# Tuning a minibinder against an ArsR-type protein

The target is a bacterial protein containing an ArsR-type helix-turn-helix domain, and the binder is a 78-residue minibinder.

Target sequence: MSSAGIRSVDREDSRASLQRAKLLRGFADPSRLAILQALSDGPLSVGEIVGATGLSQPNASNHLRCLSECGLAVGEQRGRHVHYRLSDPRISRLLELMDEVLTNVAVGVEDCQSY

Starting binder: QSPELLAFLSRLAKLSPEERIPLIRAEFRKLGGASENEEINGSNPELAARYRRFFIRIMSELRSYKRALRRAGLSPAQ

The site is largely helical. It includes target A34, Q37 and A38, a helix end and loop running from target G51 to L55, and the acidic target residues D41, E48, E96, D99 and E100.

All structures and binding outcomes here are computed, not measured. Each round mutates the best design so far, called the reference. Target residues are introduced by the word "target"; all others belong to the binder.

## Round 1

Q: R52 lies against target A34 and L55 and hydrogen-bonds to the backbone of target T53. R63 hydrogen-bonds to target Q37 and forms a salt bridge with target D99. Would R52Y+R63K disrupt binding?

A: Yes, predicted binding suffers, and the starting design stays. The variant cannot be placed reliably. Tyrosine and lysine may both fail to reproduce arginine's hydrogen bonds.

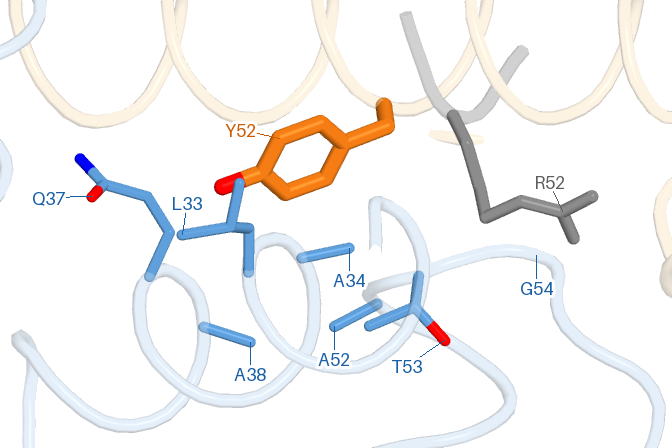
R52Y, with the old side chain gray, the new one orange, and target residues including A34, Q37 and T53 blue. The close-ups each come from a single predicted structure, whose polar contacts are dashed; the text counts only contacts that most of the models share.

## Round 2

Q: Y51 covers target A52, T53 and G54, hydrogen-bonding to the backbone of the first. R52 bonds to target T53, and K66 pairs with target D41. Good or bad for binding: Y51M+R52L+K66W?

A: Very bad, by prediction, so the reference stands. No dependable pose emerges, perhaps because methionine and leucine cannot donate side-chain hydrogen bonds and tryptophan has no charge.

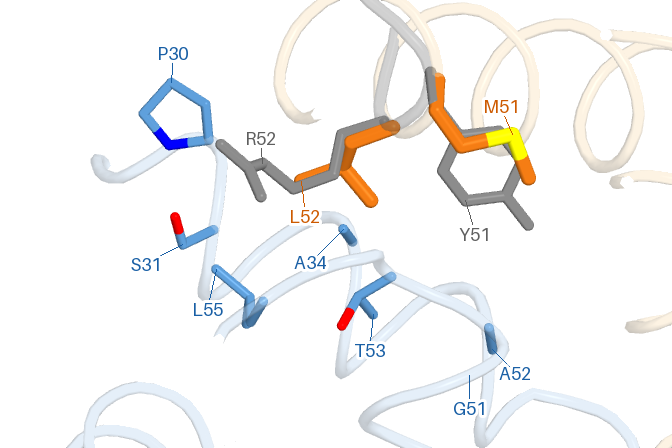
Y51M+R52L overlaid on the reference pose, near target A34, A52, T53 and L55.

## Round 3

Q: P17 in helix 2 rests on target D41, and R67 in helix 3 forms salt bridges with target E96 and E100. Is P17V+R67D harmful or helpful?

A: Harmful, the prediction suggests, and both are dropped. The new contacts are uncertain, but an aspartate facing these glutamates would probably be repelled.

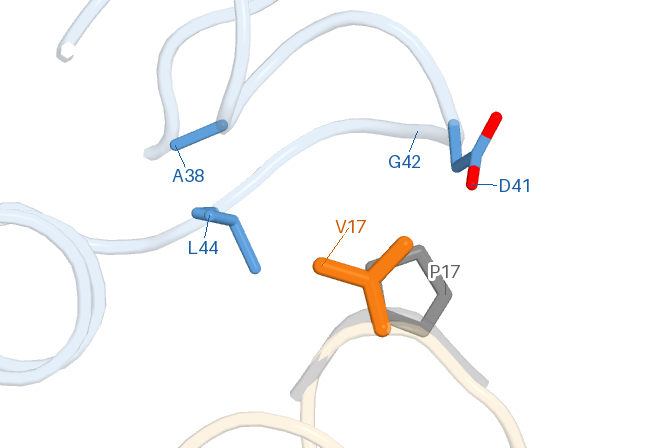
P17V beside target D41, G42 and L44.

## Round 4

Q: A48 grazes target T53 and G54. R63 engages target Q37 and D99, and R67 engages target E96 and E100. Does A48F+R63A+R67Y bring about stronger binding than the reference's?

A: No, modelled binding weakens greatly, and nothing is kept. The pose is unresolved. Removing two positive charges opposite an acidic helix is a plausible cause, though F48 could also crowd the interface.

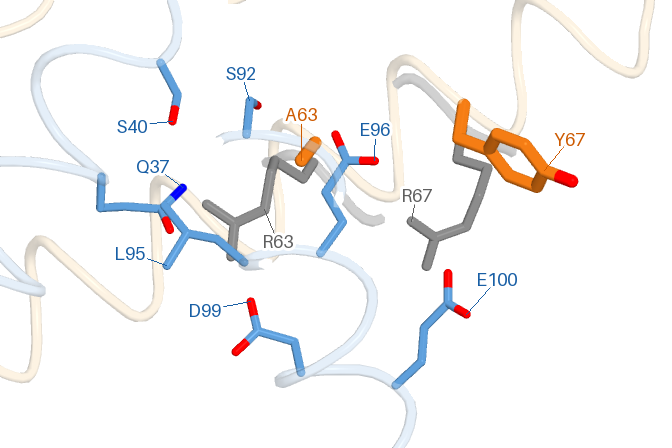
R63A+R67Y with target Q37, E96, D99 and E100.

## Round 5

Q: Y51 and R52 hydrogen-bond to the backbone of target A52 and T53 respectively, while R63 reaches target Q37 and D99. Would you expect Y51W+R52A+R63Y to loosen the binder's hold?

A: Yes, the predicted hold loosens sharply, and the variant is discarded. It has no trustworthy placement. Alanine lacks arginine's reach, and the new aromatics may not fit the original bonding geometry.

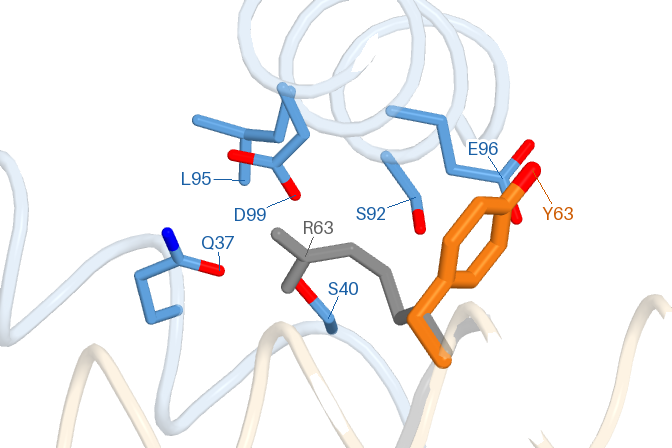
R63Y superimposed on the reference pose, with target Q37, E96 and D99.

## Round 6

Q: R25 hydrogen-bonds to the backbone of target G51, R52 contacts target A34, T53 and L55, and R70 just brushes target E96. Would R25E+R52N+R70E disrupt binding?

A: Yes, computed binding is severely disrupted, so the reference remains. The binder's position is unclear. Three arginines give way to two acids and a short amide, probably a poor trade at an acidic site.

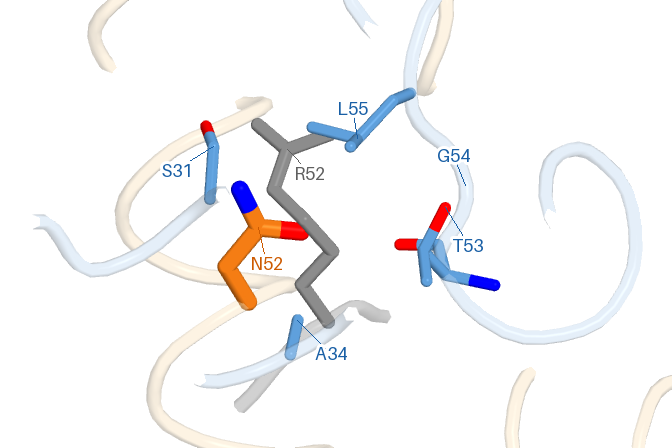
R52N near target A34, T53 and L55.

## Round 7

Q: P17 sits against target D41, loop residue N41 skims target G54, and R52 spans target A34, T53 and L55. Good or bad for binding: P17K+N41Q+R52I?

A: Bad, by a wide predicted margin, and none carries forward. No reliable contacts can be read. Branched isoleucine may be unable to imitate arginine, which packs with its long stem and bonds with its tip.

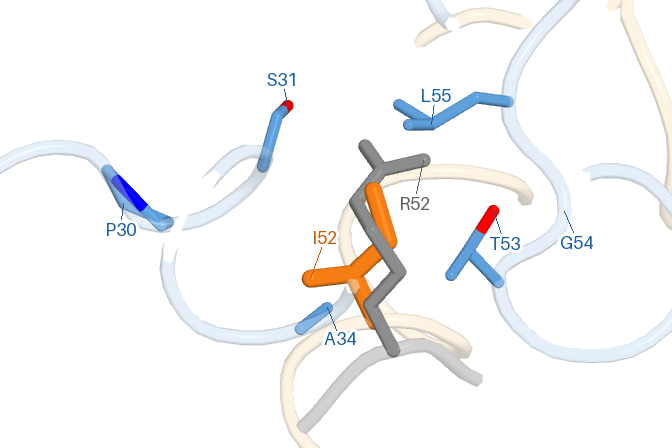
R52I among target S31, A34, T53 and L55.

## Round 8

Q: A48 lightly touches target T53 and G54, while I56, further along helix 3, nestles against target A34 and Q37. Is A48L+I56D harmful or helpful?

A: Very harmful in the model, and the pair is rejected. The pose is uncertain. Burying a charged aspartate where isoleucine sat is likely costly, and leucine may be too large for position 48.

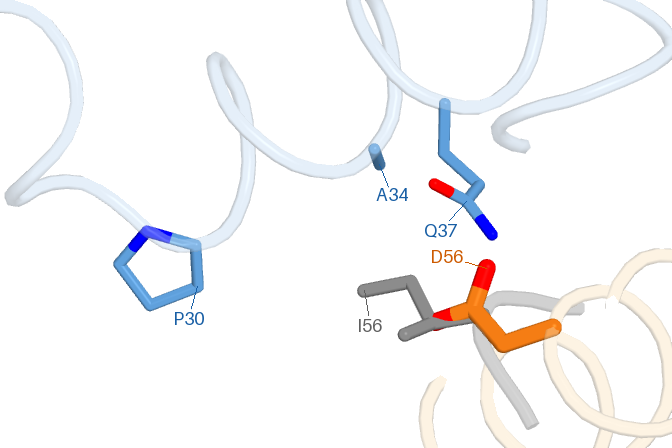
I56D with target P30, A34 and Q37.

## Round 9

Q: E18 lies against target E48, R53 has no lasting target contact, and R63 bonds to target Q37 and D99. Does E18K+R53E+R63H bring about stronger binding than the reference's?

A: Yes, stronger binding is predicted, and this becomes the reference. K18 still touches target E48, E53 makes no consistent contact, and H63 trades arginine's bonds for packing against target E96. Relieving repulsion between E18 and target E48 may explain the gain, but no mutation is tested alone.

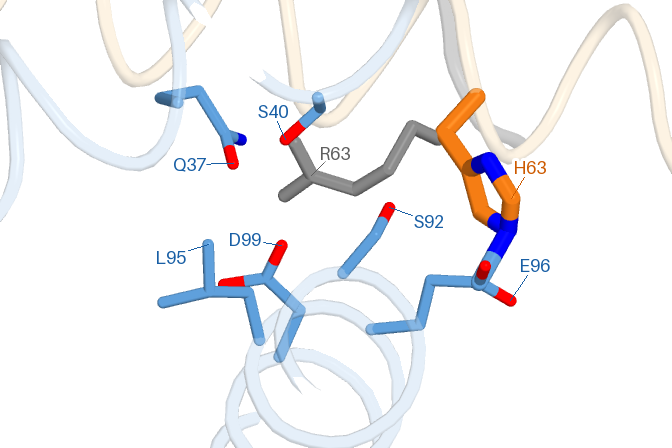
R63H near target Q37, E96 and D99.

## Round 10

Q: Y51 covers target A52 through G54, R52 rests on target A34, T53 and L55, and K66 pairs with target D41. Would you expect Y51N+R52S+K66H to loosen the hold?

A: Yes, the modelled hold loosens greatly, so the round 9 design stays. No convincing pose is found. The smaller residues at 51 and 52 probably sacrifice packing, and mostly neutral histidine is a poor salt-bridge partner.

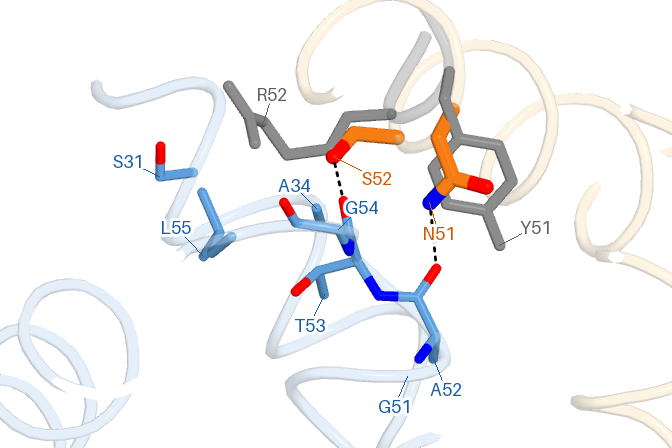
Y51N+R52S with target A34, A52, T53 and L55.

## Round 11

Q: E27 and K30, both in helix 2, make no persistent contact with the target. Would E27W+K30R disrupt binding?

A: Yes, predicted binding declines, and the reference is unchanged. Neither W27 nor R30 gains a stable partner on the target, so the contacts do not explain this result.

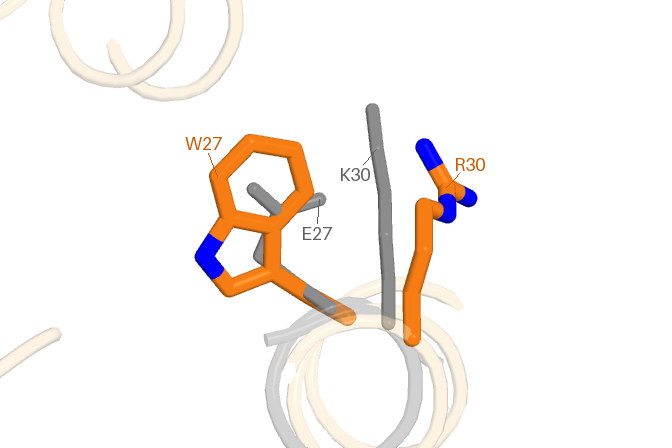
E27W+K30R, with no target residue near enough to appear.

## Round 12

Q: R25 hydrogen-bonds to the backbone of target G51, and R67 pairs with target E96 and E100, also packing against the latter. Good or bad for binding: R25Q+R67M?

A: Very bad, as computed, and neither is retained. The binding geometry is unresolved. Methionine cannot form salt bridges and glutamine may fall short of the backbone; either could account for the loss.

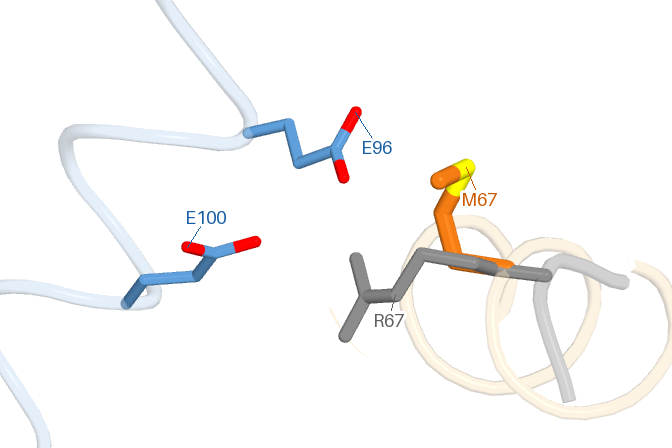
R67M beside target E96 and E100.

## Round 13

Q: Loop residue I40 has only glancing contact with target G54, and H63 leans on target E96. Is I40T+H63Y harmful or helpful?

A: Strongly harmful, going by the prediction, so both are set aside. With no reliable pose, the cause is open. Tyrosine may be too bulky at 63, which would fit round 5, but I40T could also unsettle the loop.

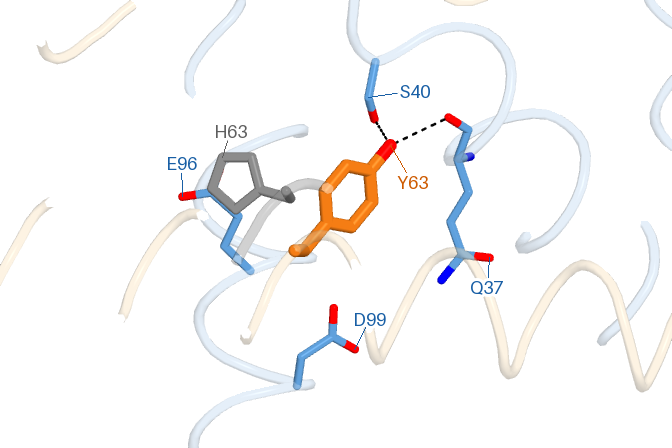
H63Y among target Q37, S40, E96 and D99.

## Round 14

Q: Y51 bonds to the backbone of target A52, H63 touches target E96, and R67 bridges target E96 and E100. Does Y51L+H63R+R67N bring about stronger binding than the reference's?

A: No, expected binding is far weaker, and the reference holds. The new contacts cannot be trusted. Restoring arginine at 63 apparently does not offset losing the tyrosine and the charge at 67.

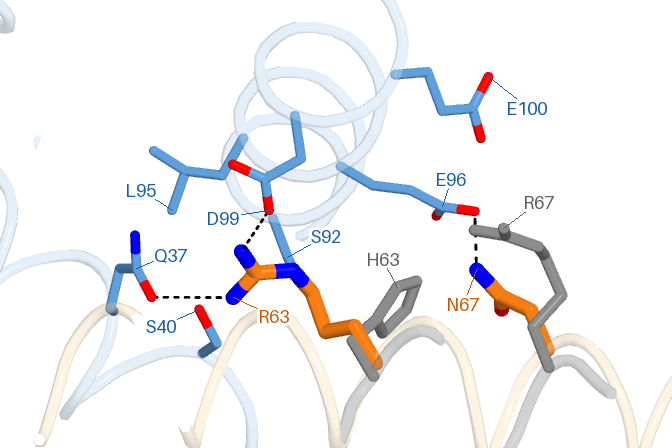
H63R+R67N with target Q37, E96, D99 and E100.

## Round 15

Q: K30 has no regular target partner, and A48 in helix 3 only grazes target T53 and G54. Would you expect K30R+A48G to loosen the hold?

A: No, the predicted hold tightens greatly, giving a new reference. Neither R30 nor G48 consistently touches the target, but in this design G42 makes a backbone-to-backbone hydrogen bond with target G54. Removing alanine's methyl group may let the two loops settle together. That would fit the poor results with larger residues at 48, although K30R may contribute too.

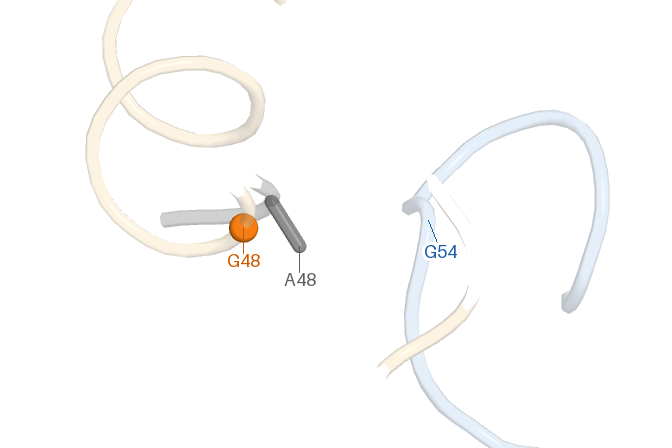
A48G beside target G54.

## Round 16

Q: I40 brushes target G54, Y51 covers target A52 through G54 and makes a backbone hydrogen bond there, and K66 pairs with target D41. Would I40V+Y51F+K66I disrupt binding?

A: Yes, modelled binding is badly disrupted, so the round 15 design stays. V40 packs against target G54, but F51 retains only target T53, and I66 has no stable partner. Elsewhere, F55 loses target A34 and H63 loses target E96. Without the tyrosine hydroxyl and the lysine charge, helix 3 probably sits less snugly.

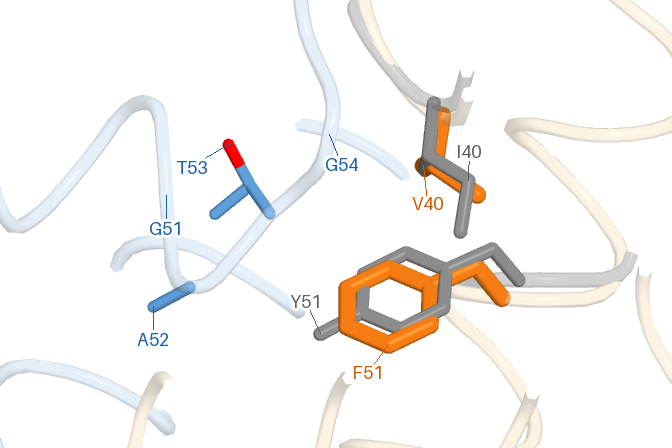
I40V+Y51F near target G51, A52, T53 and G54.

## Round 17

Q: I40 skims target G54, Y51 lies over target A52 through G54, and F55 fits among target A34, Q37, A38 and A52. Good or bad for binding: I40V+Y51E+F55W?

A: Bad, with a large predicted loss, and none is adopted. The pose is indeterminate. Glutamate offers neither tyrosine's ring nor its hydrogen-bond donor, and tryptophan may overfill the space at 55.

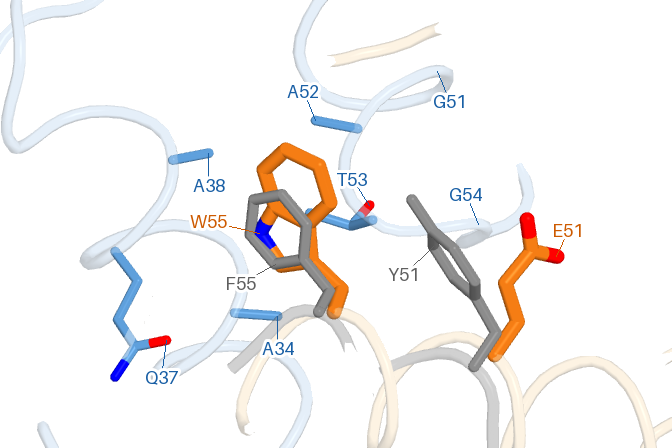
Y51E+F55W with target A34, Q37, A38, A52 and T53.

## Round 18

Q: I21 presses against target E48, G51 and A52, F55 against target A34, Q37, A38 and A52, and K66 pairs with target D41. Is I21R+F55R+K66R harmful or helpful?

A: Very harmful, according to the model, leaving the reference in place. No credible pose results. Although the site is acidic overall, its alanine-rich centre probably cannot accommodate buried charges.

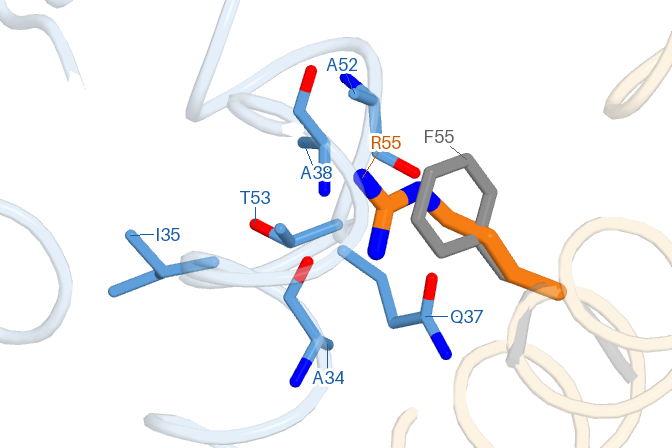
F55R laid over the reference pose, near target A34, Q37, A38 and A52.

## Round 19

Q: R20 forms a salt bridge with target D41, and F55 contacts target A34, Q37, A38 and A52. Does R20E+F55I bring about stronger binding than the reference's?

A: No, computed binding weakens sharply, and the pair is dropped. The placement is unreliable. E20 would likely repel target D41, and isoleucine, though nonpolar, may not cover the surface that a flat ring does.

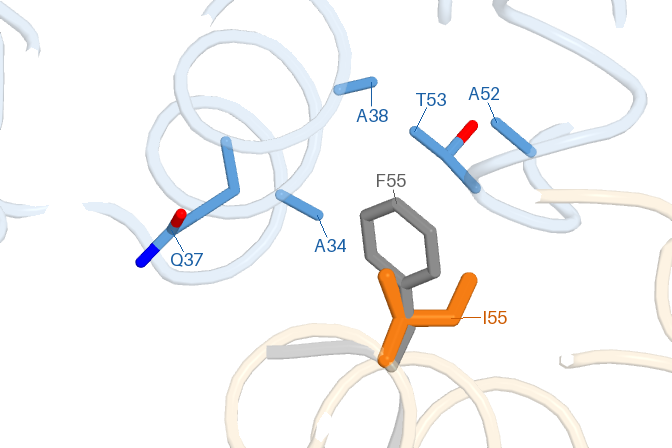
F55I overlaid on the reference pose, with target A34, Q37, A38 and A52.

## What this target wants

The best design comes from round 15. It carries E18K+K30R+A48G+R53E+R63H and is predicted to bind far better than the start.

Final binder: QSPELLAFLSRLAKLSPKERIPLIRAEFRRLGGASENEEINGSNPELGARYREFFIRIMSELHSYKRALRRAGLSPAQ

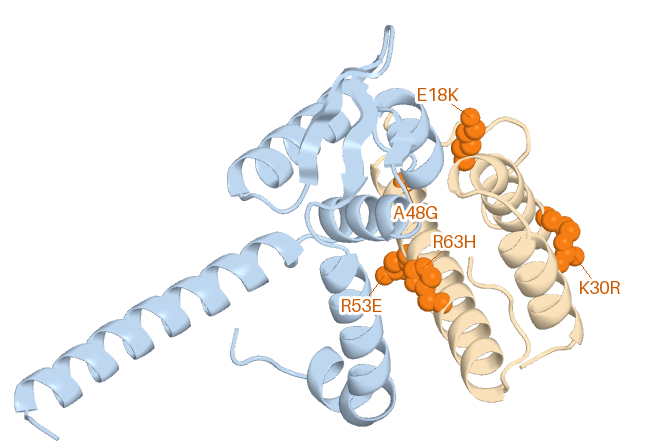
The final complex, with the target pale blue, the binder pale orange, and side chains that differ from the start as orange spheres.

The predictions favor a nonpolar centre, with I21, F55, I56 and M59 covering the surface around target A34, Q37, A38 and A52. Beside it, they favor long hydrogen-bond donors: R25, Y51 and R52 reach the backbone of target G51, A52 and T53, and the latter two donors also supply packing.

Around the edge, positive side chains meet acidic ones. R20 and K66 pair with target D41, R67 pairs with target E96 and E100, and K18 lies against target E48. S60 adds a hydrogen bond to target D99. Position 63 can do without its salt bridge, since histidine serves in the best design, and position 48 seems best kept tiny.

The predictions argue against charges in the nonpolar centre, acids opposite the target's acids, removal of the charges at 66 and 67, and replacement of Y51, R52 or F55. Because every round combines mutations, these preferences for individual positions remain inferences.